Substitutions in a nanobody against a VRR-NUC domain-containing protein

The nanobody covers a surface made of helices, a short strand and an adjoining loop, where charged side chains lie beside leucines and aromatic rings. This surface belongs to a VRR-NUC domain-containing protein from Eubacteriales. Every structure and outcome described here is computed, and none is measured.

Target sequence: MRENVIERALRDAIKKQGGWCLKFVSPGTAGVPDRICLLPGGVIAFAELKAPGKHIKDGSLQEFWGKELDRMDFHWCEINTTEDAKALARYLGNLSRLRTGKEVSRRE

Starting nanobody: QVQLVESGGGLVQPGGRLRLSCAASGFDFSKYWMQWYRQSPGTERELVAAISKTESSADYGDSVKGRFTISRDNAKTTVYLEMNSLKPEDTATYYCSAYRRYRQYWGRGTQVTVSS

Residues are numbered sequentially along each chain, without an antibody numbering scheme. Each candidate is built on the current lead, the best design so far, and compared with it.

1. The nanobody's Tyr102, in CDR3, rests against target Glu78. What does Y102D do? Result: Predicted binding is essentially unchanged, and the starting design remains the lead. The aspartate lies against target Asp84. Like charges usually repel, so the tolerance suggests that little depends on this position.

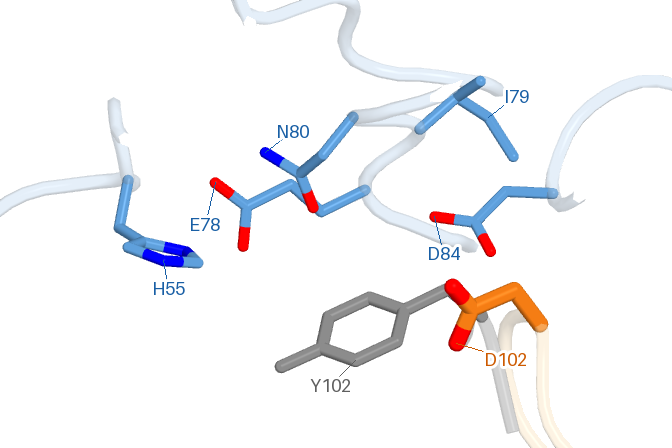
Y102D near target Glu78 and Asp84, with the old side chain gray, the new one orange and target residues blue. Throughout, dashed lines are the polar contacts of just the one model drawn; the text follows the consensus of the predictions, so the two can differ.

2. Asp59 in CDR2 touches target Leu98 and forms a salt bridge with target Arg99, while Arg100 in CDR3 pairs with target Asp70. What follows from D59G with R100Y? Result: The pair is predicted to diminish binding sharply and is dropped. The complex cannot be modelled with confidence. Losing both salt bridges is a plausible cause, though their shares cannot be separated.

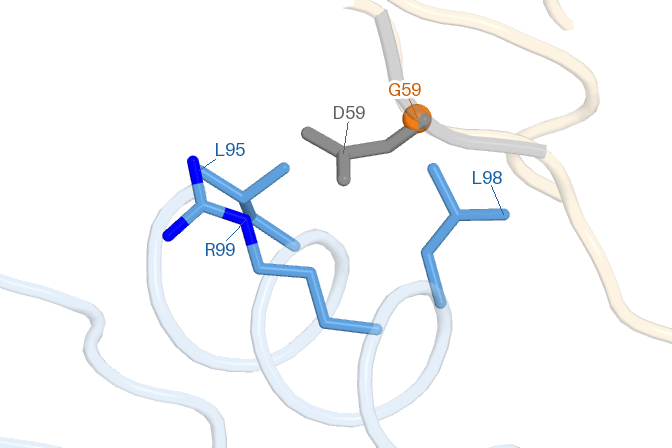
D59G, overlaid on the earlier design's pose, near target Leu95, Leu98 and Arg99.

3. Thr54 in CDR2 hydrogen-bonds to target Asp73, and Tyr99 in CDR3 lies against target Cys77, Leu88 and Tyr91. How does T54N with Y99F fare? Result: This candidate is predicted to boost binding greatly and becomes the current lead. Asn54 keeps a backbone hydrogen bond to Asp73 and adds a bond to the backbone of target Arg71. Phe99 stays against Leu88 and Tyr91, where shedding a hydroxyl may suit the nonpolar surroundings. Either substitution could account for the gain.

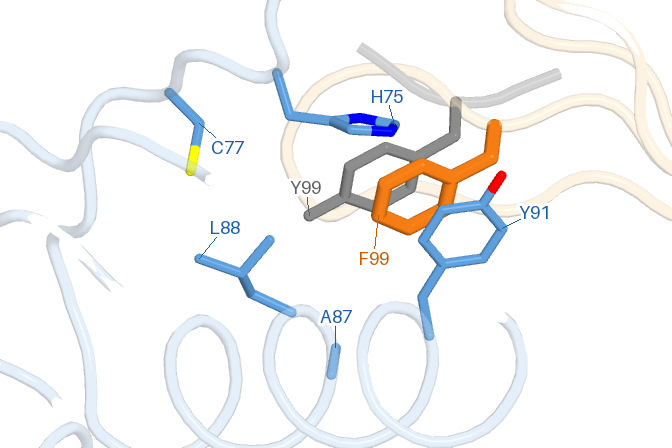
Y99F among target His75, Cys77, Leu88 and Tyr91.

4. The nanobody's Asp59 meets both target Leu98 and Arg99. What happens with D59L alone? Result: The substitution is predicted to diminish binding and is not kept. Leucine touches both residues but cannot form the salt bridge, and binder residues 53 and 54 lose some contacts. The charge pair probably matters more than added hydrophobic surface.

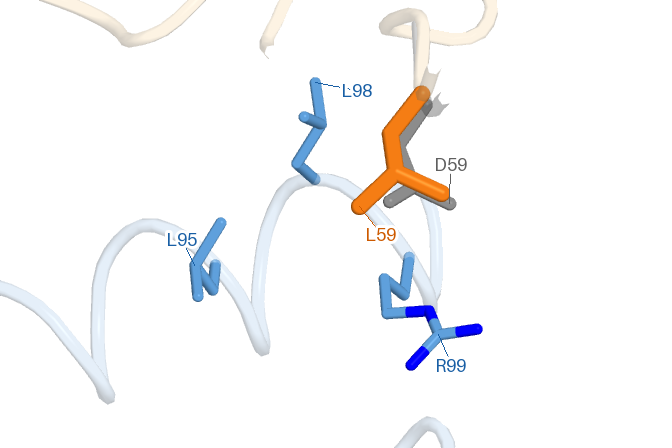
D59L beside target Leu95, Leu98 and Arg99.

5. Trp33 in CDR1 leans on target His75, and in the current lead Tyr102 touches target Ile79 and Asp84. What comes of W33F with Y102R? Result: The prediction is for about the same binding, so the lead stands. Phe33 touches target Phe74 and His75, while Arg102 gains a salt bridge to target Glu78 and a hydrogen bond to target Asn80. These added contacts bring no evident benefit.

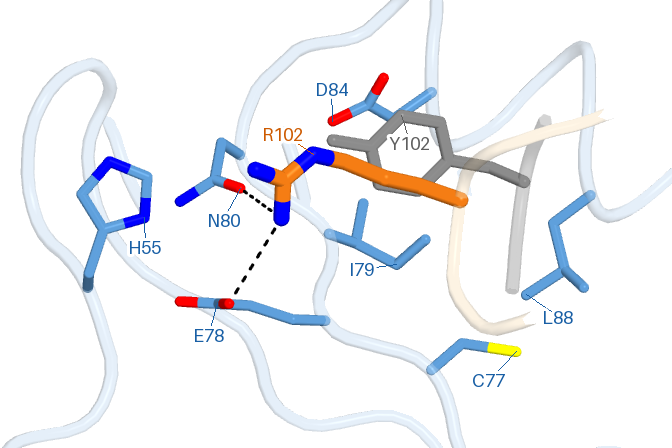
Y102R near target Glu78, Asn80 and Asp84.

6. Ser56 in CDR2 hydrogen-bonds to target Asp73, and Asp59 pairs with target Arg99. What is the effect of S56Y with D59T? Result: Together they are predicted to diminish binding greatly, and neither is retained. Tyr56 lies against target Met72 and Asp73, bonding to the latter through its backbone. Thr59 offers Arg99 only a neutral hydrogen bond. The missing charge may again be costly, but the bulky tyrosine could contribute.

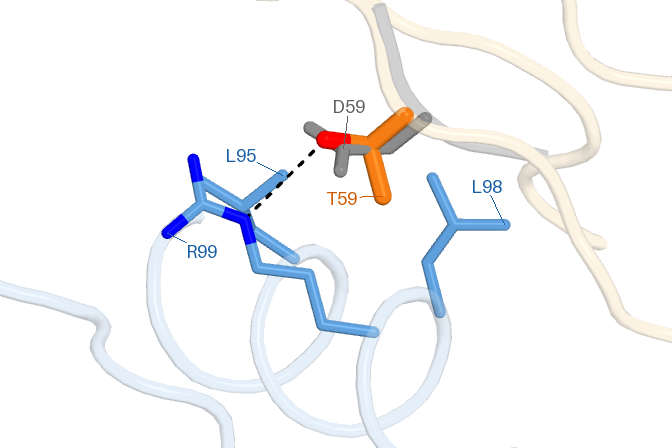
D59T beside target Leu95, Leu98 and Arg99.

7. The nanobody's Phe99 sits against target Leu88 and Tyr91. How does F99M, another hydrophobic side chain, compare? Result: It is predicted to diminish binding steeply, and phenylalanine stays. Methionine touches Tyr91 but loses Leu88. A broad, rigid ring probably spans these two helix residues better than a flexible chain.

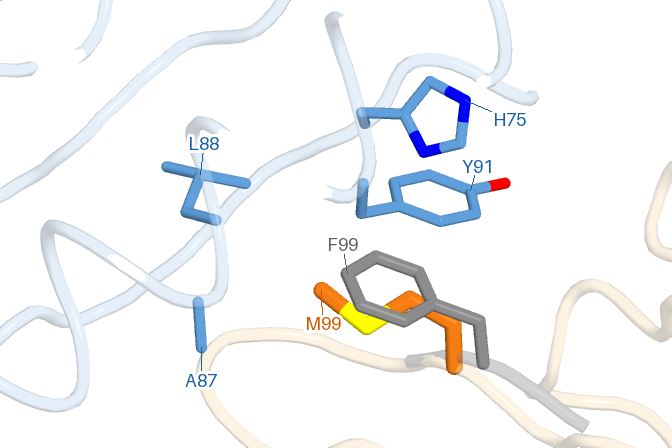
F99M near target His75, Leu88 and Tyr91.

8. What does W33T do, replacing the large CDR1 ring that rests on target His75? Result: Predicted binding holds roughly level, and the lead is unchanged. Threonine gives up His75 and hydrogen-bonds to target Tyr91. The new bond may offset the lost packing, or the tryptophan may contribute little.

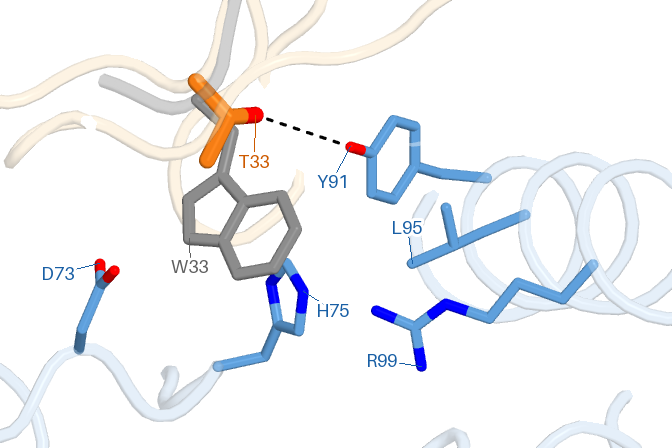
W33T near target Asp73, His75 and Tyr91.

9. Lys53 in CDR2 bonds to the backbone of target Asp70 and makes a salt bridge and a backbone hydrogen bond with target Asp73. Where does K53P take the design? Result: Proline is predicted to boost binding and enters the current lead. It only grazes Asp73, but the neighbouring Ser52 gains packing against that residue and Asn54 gains a hydrogen bond to it. Proline restricts the backbone, so it may hold CDR2 in a shape that serves those neighbours.

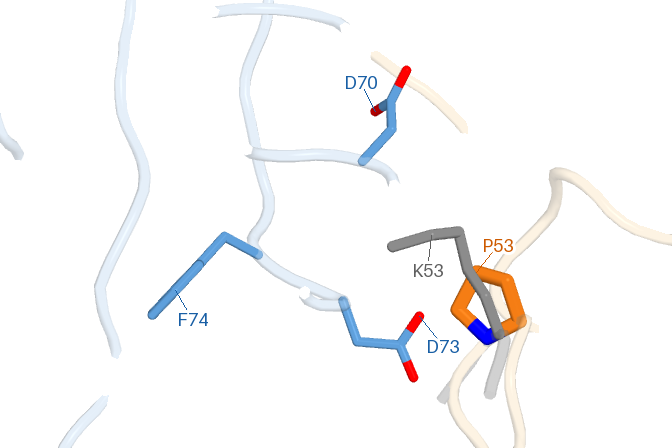
K53P beside target Asp70, Asp73 and Phe74.

10. Arg101 in CDR3 pairs with target Asp70 and lies along target Trp76 and Cys77. What does R101N change? Result: Binding is predicted to stay much the same, and arginine is retained. Asparagine keeps the Cys77 contact and bonds to the backbone of target Glu78, which may compensate for the lost salt bridge.

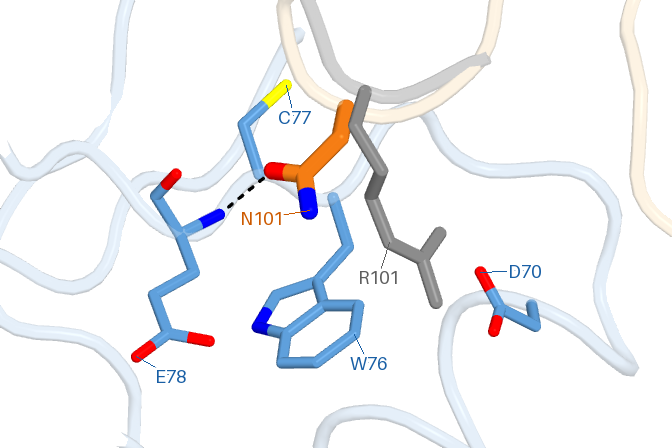
R101N near target Asp70, Trp76, Cys77 and Glu78.

11. Ser52 in CDR2 touches and hydrogen-bonds to target Asp73. How does that acidic residue receive S52R? Result: The substitution is predicted to diminish binding and is set aside. Arginine bonds to the backbone of Asp73 without forming a salt bridge, and comes close to the positive target Arg99. The nanobody's Ser56 also loses its bonds to Asp73. Repulsion and crowding are both plausible causes.

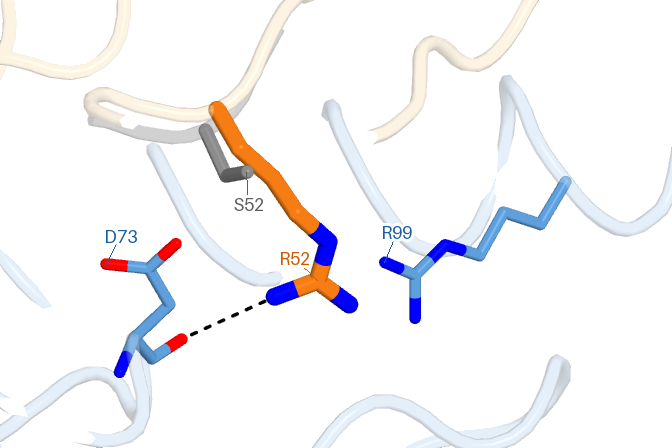
S52R with target Asp73 and Arg99.

12. The nanobody's Ser56 bonds to target Asp73 through side chain and backbone, while Phe99 spans target Leu88 and Tyr91. What about S56V with F99M? Result: This combination is predicted to diminish binding severely, so the lead stays. Val56 merely touches Asp73, Met99 again misses Leu88, and the nanobody's Gln35 loses its hydrogen bond to Tyr91. Methionine alone was costly in an earlier lead, leaving the valine's role uncertain.

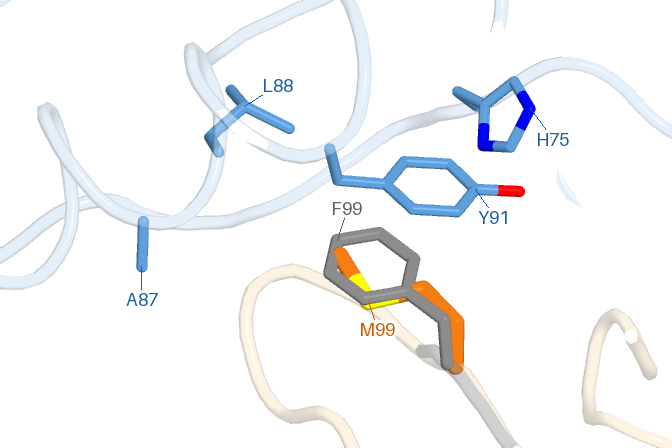
F99M near target His75, Leu88 and Tyr91.

13. Trp33 rests on target His75, Ala50 in CDR2 brushes target Leu98, and Phe99 meets target Leu88 and Tyr91. How do W33G, A50V and F99L act together? Result: The trio is predicted to diminish binding and is not carried forward. Gly33 has no stable contact, and Val50 only skims target Tyr91, Leu95 and Leu98. Leu99 touches Tyr91 alone, and the bond from binder Gln35 to Tyr91 disappears. Losing two rings probably thins the packing, though no single substitution can be blamed.

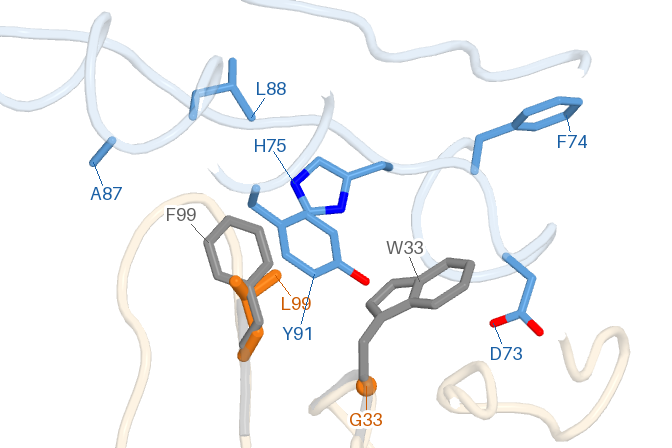
F99L and W33G near target His75, Leu88 and Tyr91.

14. Glu55 in CDR2 makes only glancing contact with target Asp73. What does E55F bring? Result: Predicted binding hardly moves, and the lead is kept. The ring is just as loosely engaged, apparently offering little by itself, although the nanobody's Asn54 gains a bond to the backbone of target Asp70.

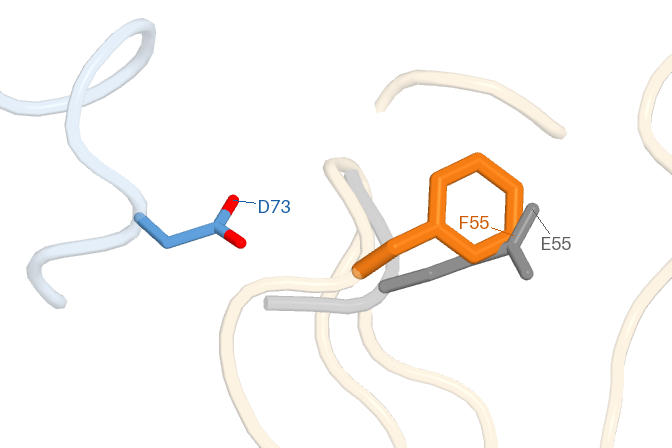
E55F beside target Asp73.

15. Trp33 lies on target His75, Ser52 bonds to target Asp73, and Glu55 scarcely reaches that aspartate. What happens when W33Y, S52T and E55F are combined? Result: They are predicted to boost binding, and all three join the current lead. Tyr33 keeps the His75 packing and hydrogen-bonds to the target backbone at Asp73, Phe74 and His75. Thr52 preserves serine's contacts, while Phe55 now lies against target Met72 and Asp73 and takes a backbone bond to Asp73, as binder Ser56 loses its bonds there. The tyrosine's hydroxyl is an attractive explanation, but it is not tested alone.

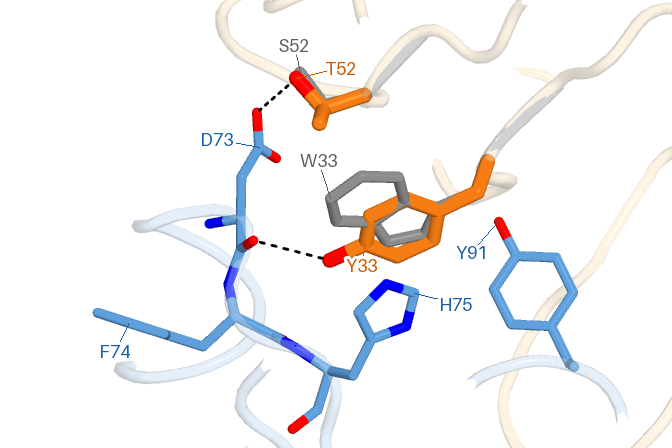
W33Y and S52T near target Asp73, Phe74, His75 and Tyr91.

16. The nanobody's Phe99 now contacts target His75, Leu88 and Tyr91. How does the polar F99Q fare? Result: It is predicted to diminish binding sharply and is rejected. Glutamine keeps only Tyr91, and binder Gln35 loses its hold on that residue. The ring likely both fills this site and supports the neighbouring hydrogen bond.

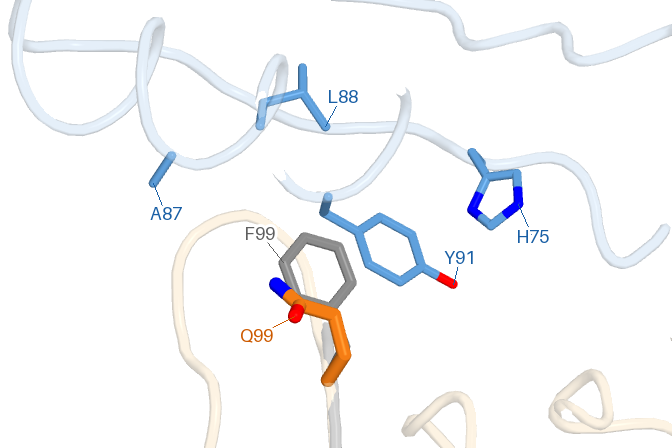
F99Q near target His75, Leu88 and Tyr91.

The best design overall is candidate 15, carrying W33Y, S52T, K53P, T54N, E55F and Y99F. Its interface is modelled with confidence, and it is predicted to bind much more strongly than the starting nanobody.

Final nanobody: QVQLVESGGGLVQPGGRLRLSCAASGFDFSKYYMQWYRQSPGTERELVAAITPNFSSADYGDSVKGRFTISRDNAKTTVYLEMNSLKPEDTATYYCSAFRRYRQYWGRGTQVTVSS

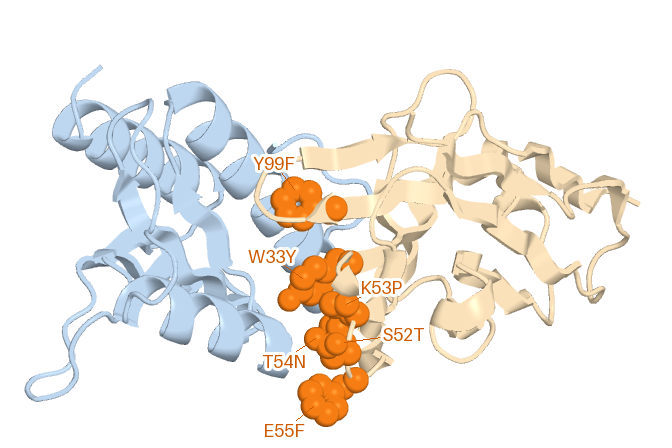
The final complex, with the target pale blue, the nanobody pale orange and side chains that differ from the start shown as orange spheres.

What does this target want from a binder? The predictions favor an aromatic ring, phenylalanine here, at binder position 99 against target Leu88 and Tyr91, with the nanobody's Gln35 bonding to Tyr91. They favor aspartate at binder position 59, opposite target Arg99. Around target Asp73 they favor a small hydroxyl side chain at 52 and proline at 53. Asn54, Phe55 and Tyr33 complete the nanobody's grip on that loop, though their benefit appears only in combinations. Binder positions 101 and 102 seem more permissive. The predictions argue against a flexible or polar replacement for the ring at 99, removal of the charge at 59, and arginine at 52.